# Tuning a minibinder against a DUF4440 protein

The starting design was an 83-residue minibinder that laid two helices across the strands of its target, a DUF4440 domain-containing protein from Bacillales. All structures and binding effects described here were computed, not measured.

Target sequence: MNFERTHDAFIKDWQEAMHSGDTTKLENMTDDYTVVFYDENVLEPATFTKAEAIAGMRSSAADLKGMKKRFDDRVISMKTETRAVVFYRMHIIHEGRSLAELFTIEHWTEEEGQWLLAAEIQQRVR

Starting design: MKLTKKEVYQKVAEIMANVSLEDFPNNFGIVRVILSYSGLFLLKGKEEEFELPSKEEFMERFKGYKEIFSEEDLEEAYDILKK

On the binder's first helix, Y9 lay against target D73, F87, R89 and F103, while M16 met target I105. From the second helix, F24, F28 and L35 rested on a largely hydrophobic stretch of the target's strands, and R32 reached into a neighboring loop. Each variant was built on the running best and compared with it.

## 1. R32N

With R32N, predicted affinity fell sharply. The binder's arginine had leaned on target Y38 and hydrogen-bonded to the backbone of target D39, V42 and L43. With asparagine, no reliable bound arrangement emerged, plausibly because it is too short to reach that loop.

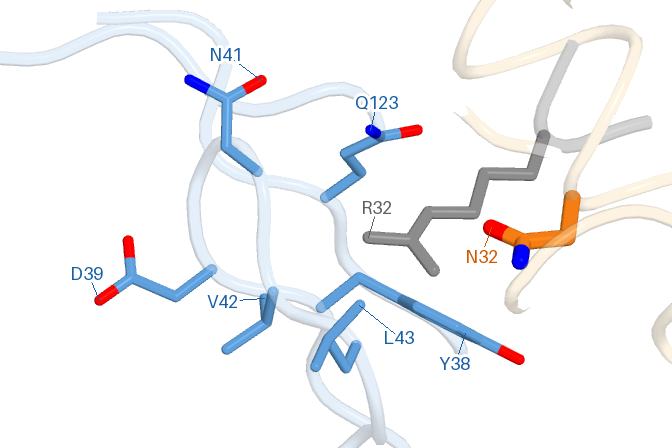
R32N beside target Y38, D39, V42 and L43, with the old side chain in gray, the new one in orange and target residues in blue. Throughout, dashed lines are the polar contacts of just the one model drawn; the text goes by what most predictions agree on, which may be fewer bonds.

## 2. M16Y

M16Y was predicted to bind much more weakly. Methionine had contacted target I105, and tyrosine added V85, H107 and I121. Elsewhere on the first helix, however, binder K5 lost its salt bridge to target D73, Y9 left target F103 and A17 left target V85. The bulky ring may have gained its contacts by unseating the helix.

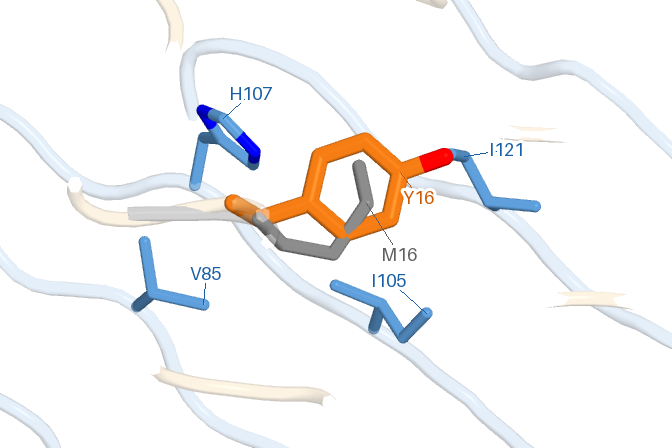
M16Y with target V85, I105, H107 and I121.

## 3. F24I

Predicted affinity rose with F24I, which became the running best. On the second helix, phenylalanine had touched target H107, A119 and I121, whereas isoleucine kept only I121. A compact aliphatic side chain may fit here more comfortably than a ring, though the contacts alone do not explain the gain.

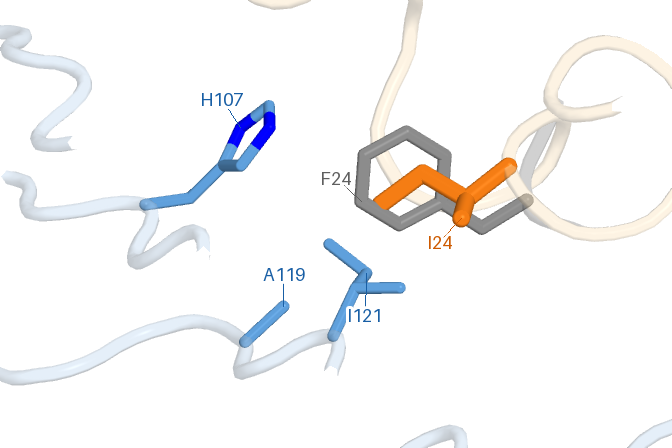
F24I with target H107, A119 and I121.

## 4. A13I+I68V

A13I+I68V brought a large fall in predicted affinity. Alanine had only grazed target V75, S77 and V85, while isoleucine pressed against those three plus V86 and F87. Nearby, binder Y9, Q10 and V12 each lost a contact, which suggests crowding, although binder R32 gained a hydrogen bond to target Q123. In a binder loop, V68 kept isoleucine's contact with target N41. Neither mutation was tested alone.

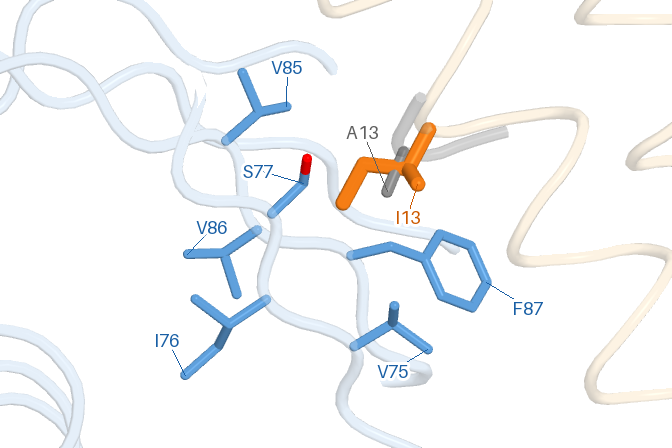
A13I with target V75, S77, V85, V86 and F87.

## 5. Y9L+L35H

The Y9L+L35H variant was predicted to bind far more weakly, and the model could not place it with confidence. Both original residues had rested on target F87 and F103. Replacing one with a smaller side chain and the other with a polar ring probably left that aromatic patch poorly covered, but their shares of the loss cannot be separated.

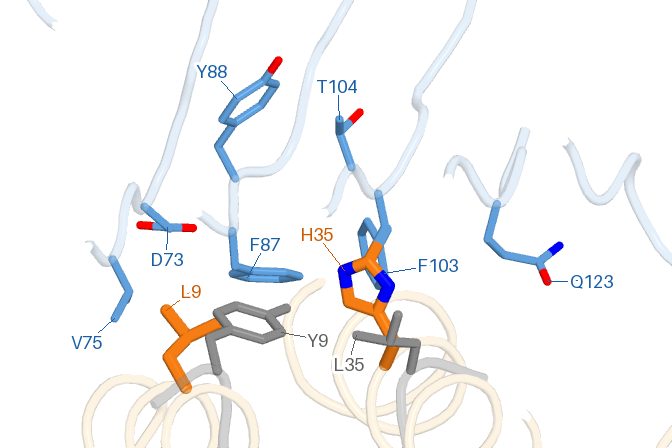
Y9L+L35H near target D73, F87, F103 and Q123.

## 6. Y9H+E14I

Predicted affinity dropped steeply for Y9H+E14I, again without a dependable model of the complex. Binder E14 had only brushed target S77, whereas Y9 had lain across target D73, F87, R89 and F103. That makes the smaller, more polar histidine the likelier cause, though the pairing leaves this open.

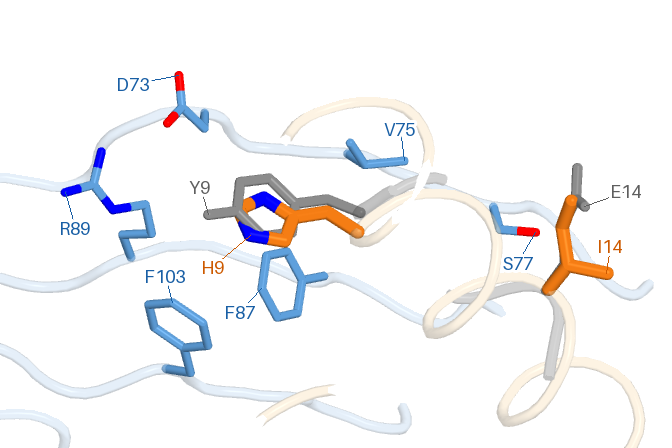
Y9H+E14I near target D73, S77, F87, R89 and F103.

## 7. L35R+L43D

L35R+L43D was predicted to bind much more weakly. Arginine gave up leucine's contact with target F87, stayed on F103, reached V125 and hydrogen-bonded to Q123. In a binder loop, D43 traded leucine's contacts with target R89 and F103 for a salt bridge to R89, close to the like-charged E101. Binder R32 also lost its bond to target D39. The new polar interactions apparently could not repay the cost of putting charges beside an aromatic patch.

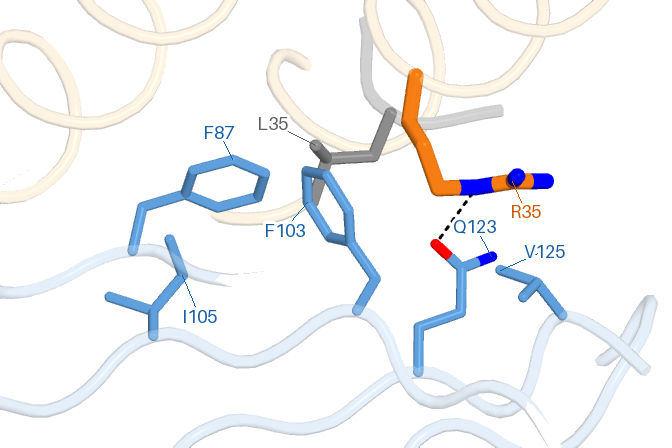
L35R with target F87, F103, Q123 and V125.

## 8. A17S

A17S left predicted affinity about the same and was not kept. Alanine had touched target V85 and made a backbone hydrogen bond to K79. Serine instead touched K79 and hydrogen-bonded to target S77, in what looks like an even trade.

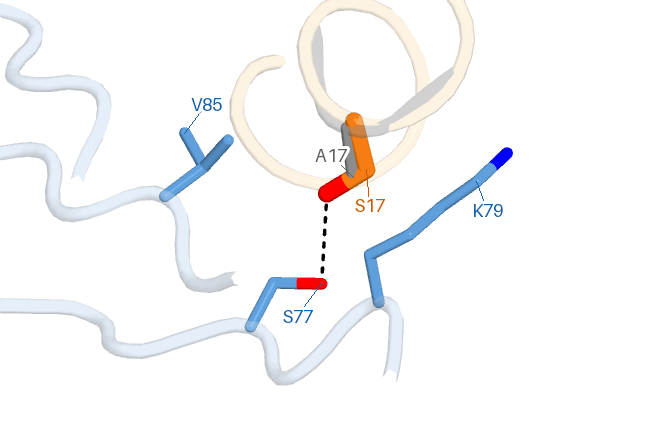
A17S with target S77, K79 and V85.

## 9. R32N

Tried on the F24I design, R32N again caused a large fall in predicted affinity. Here the arginine engaged target Q123 as well as Y38 and the backbone of D39, V42 and L43. Asparagine once more gave no trustworthy complex, supporting the idea that this position needs arginine's reach and multiple hydrogen-bond donors.

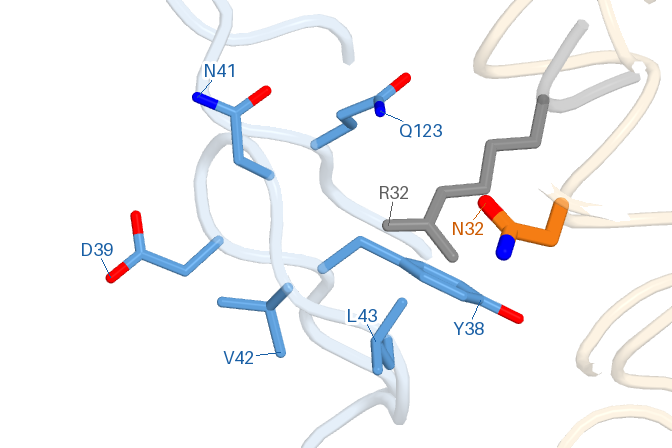
R32N with target Y38, D39, V42, L43 and Q123.

## 10. L35Q

With L35Q, the binder was predicted to bind far more weakly, and its placement became uncertain. Leucine had nestled against target F87 and F103. Glutamine is similar in size, so the likely problem was a polar amide facing rings that offer it no good hydrogen-bond partner.

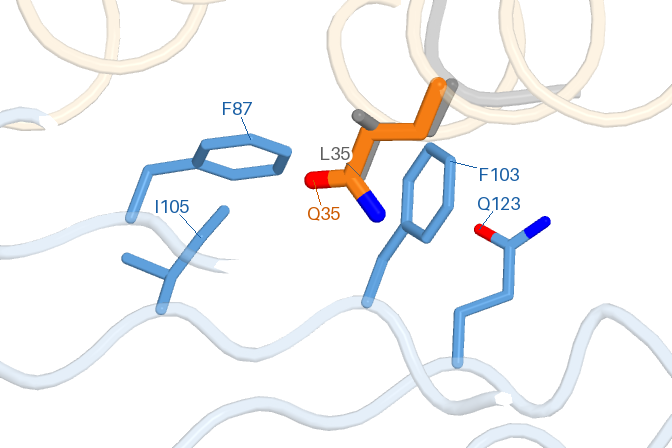
L35Q with target F87, F103, I105 and Q123.

## 11. Y9F+V31T

Predicted affinity held roughly steady for Y9F+V31T, and the running best stayed as it was. Phenylalanine kept tyrosine's contacts with target D73, F87, R89 and F103, suggesting that the ring matters more than the hydroxyl. Threonine, like the valine it replaced, only skimmed target I105. Binder R32 lost its backbone hydrogen bond to target Q123.

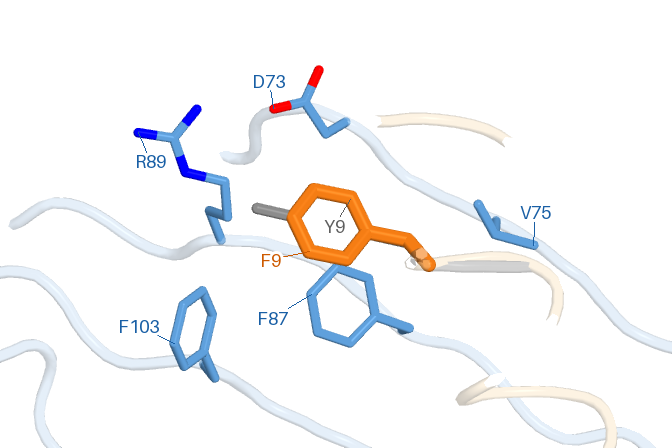
Y9F with target D73, F87, R89 and F103.

## 12. L35F

L35F made predicted affinity fall a long way. Phenylalanine kept leucine's contacts with target F87 and F103 and added I105 and Q123. However, binder F28 lost target I105, K5 lost its salt bridge and R32 lost its backbone bond to target Q123. The larger ring seems to have displaced its neighbors, so hydrophobicity alone was not enough.

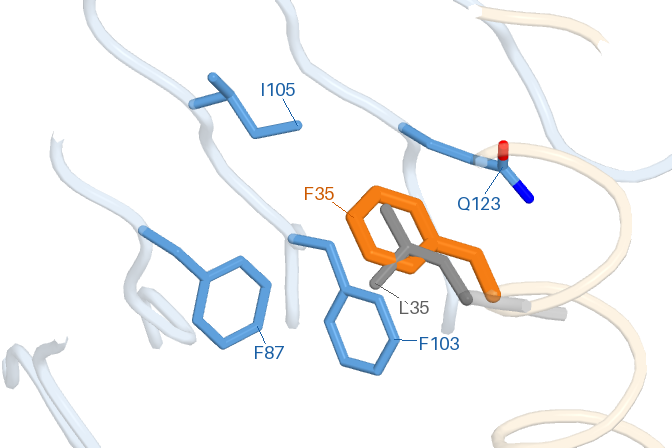
L35F with target F87, F103, I105 and Q123.

## 13. A13V+M16Q

A13V+M16Q was predicted to bind more tightly and became the running best. Valine settled against target V75, S77, V85 and F87, where alanine had made only glancing contact, and perhaps avoided the crowding suspected with isoleucine. Glutamine kept methionine's contact with target I105 and added a hydrogen bond to H107. Both changes are chemically plausible gains, but this comparison cannot divide the credit.

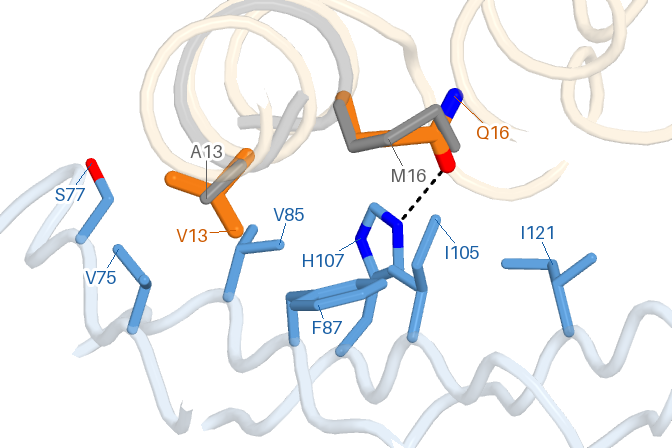
A13V+M16Q with target V75, S77, V85, F87, I105 and H107.

## 14. Q16L

Predicted affinity fell with Q16L. Leucine still touched target I105 but could not hydrogen-bond to H107, and binder A17 and R32 lost their backbone bonds to target K79 and Q123, respectively. Together with M16Y, this suggests that position 16 suits a slender side chain with a polar tip.

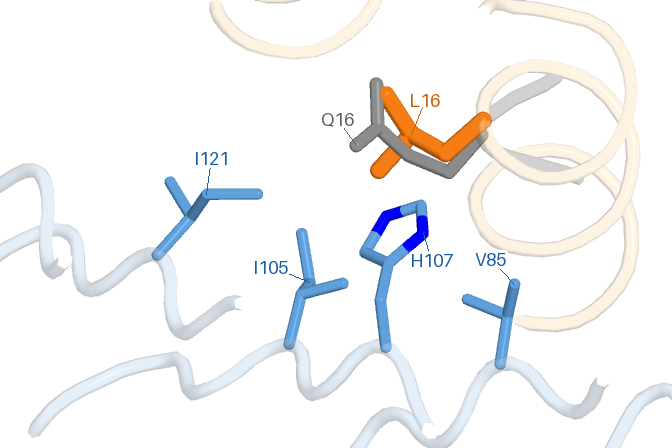
Q16L with target V85, I105, H107 and I121.

## 15. L35V

The L35V variant was predicted to bind much more weakly. Valine touched target F103 and Q123 but lost leucine's contact with F87. Binder S36 lost its hydrogen bond to target Q123, and R32 lost its bond to target D39 while changing how it held Q123. Valine was probably too short to span both rings.

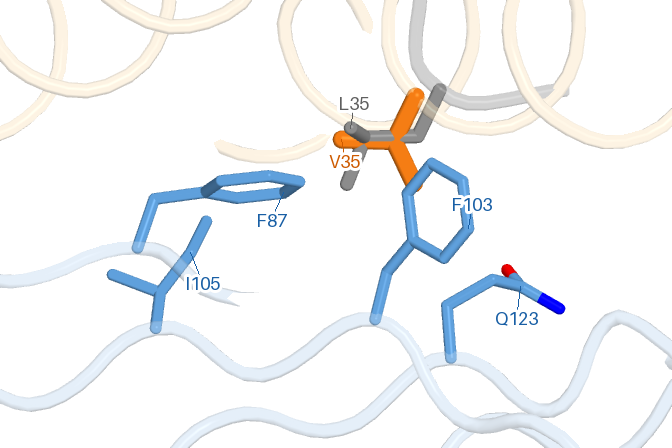
L35V with target F87, F103, I105 and Q123.

## 16. F28Y

F28Y raised predicted affinity and was carried forward. Tyrosine preserved phenylalanine's contacts with target Y38, I105 and I121, and added contact and a hydrogen bond with Q123. Binder L40 lost target R126 and binder L43 lost target F103, but giving the ring a hydroxyl with a polar partner apparently outweighed those losses.

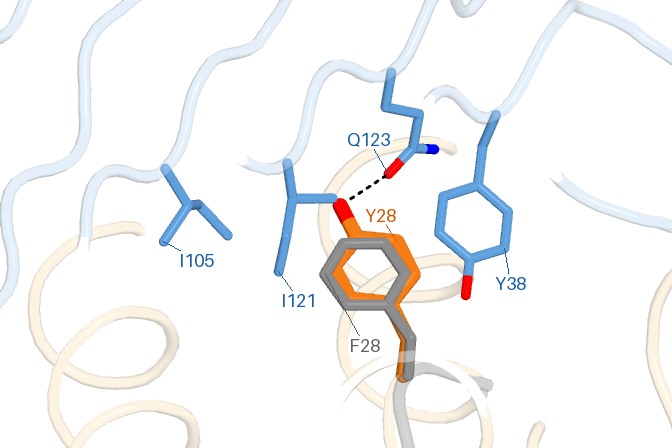
F28Y with target Y38, I105, I121 and Q123.

## The final design

The best design overall carried A13V+M16Q+F24I+F28Y. It was predicted to bind far more tightly than the start, with a confidently modelled interface.

Final design: MKLTKKEVYQKVVEIQANVSLEDIPNNYGIVRVILSYSGLFLLKGKEEEFELPSKEEFMERFKGYKEIFSEEDLEEAYDILKK

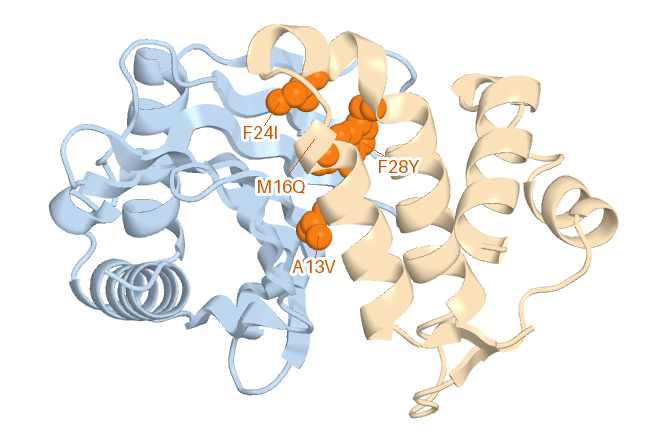
The final complex, with the target in pale blue, the binder in pale orange and the side chains that differ from the start as orange spheres.

## What this target wants from a binder

The predictions favor closely fitted nonpolar side chains over the target's strands. Binder position 35 needs leucine against target F87 and F103, since larger, smaller and polar replacements all fared much worse. Position 9 appears to want tyrosine or phenylalanine, although its replacements were tested only in pairs. Isoleucine is favored over phenylalanine at 24, beside target I121, and valine suited 13 in combination with Q16.

Polar groups are favored where they keep the existing packing and find a partner: binder R32 at the backbone of the target's D39–L43 loop, Q16 at target H107, and Y28 at target Q123. The predictions argue against shortening R32, placing charges beside target F87 and F103, and adding bulk at 16 or 35, where extra contacts came at the expense of others across the interface.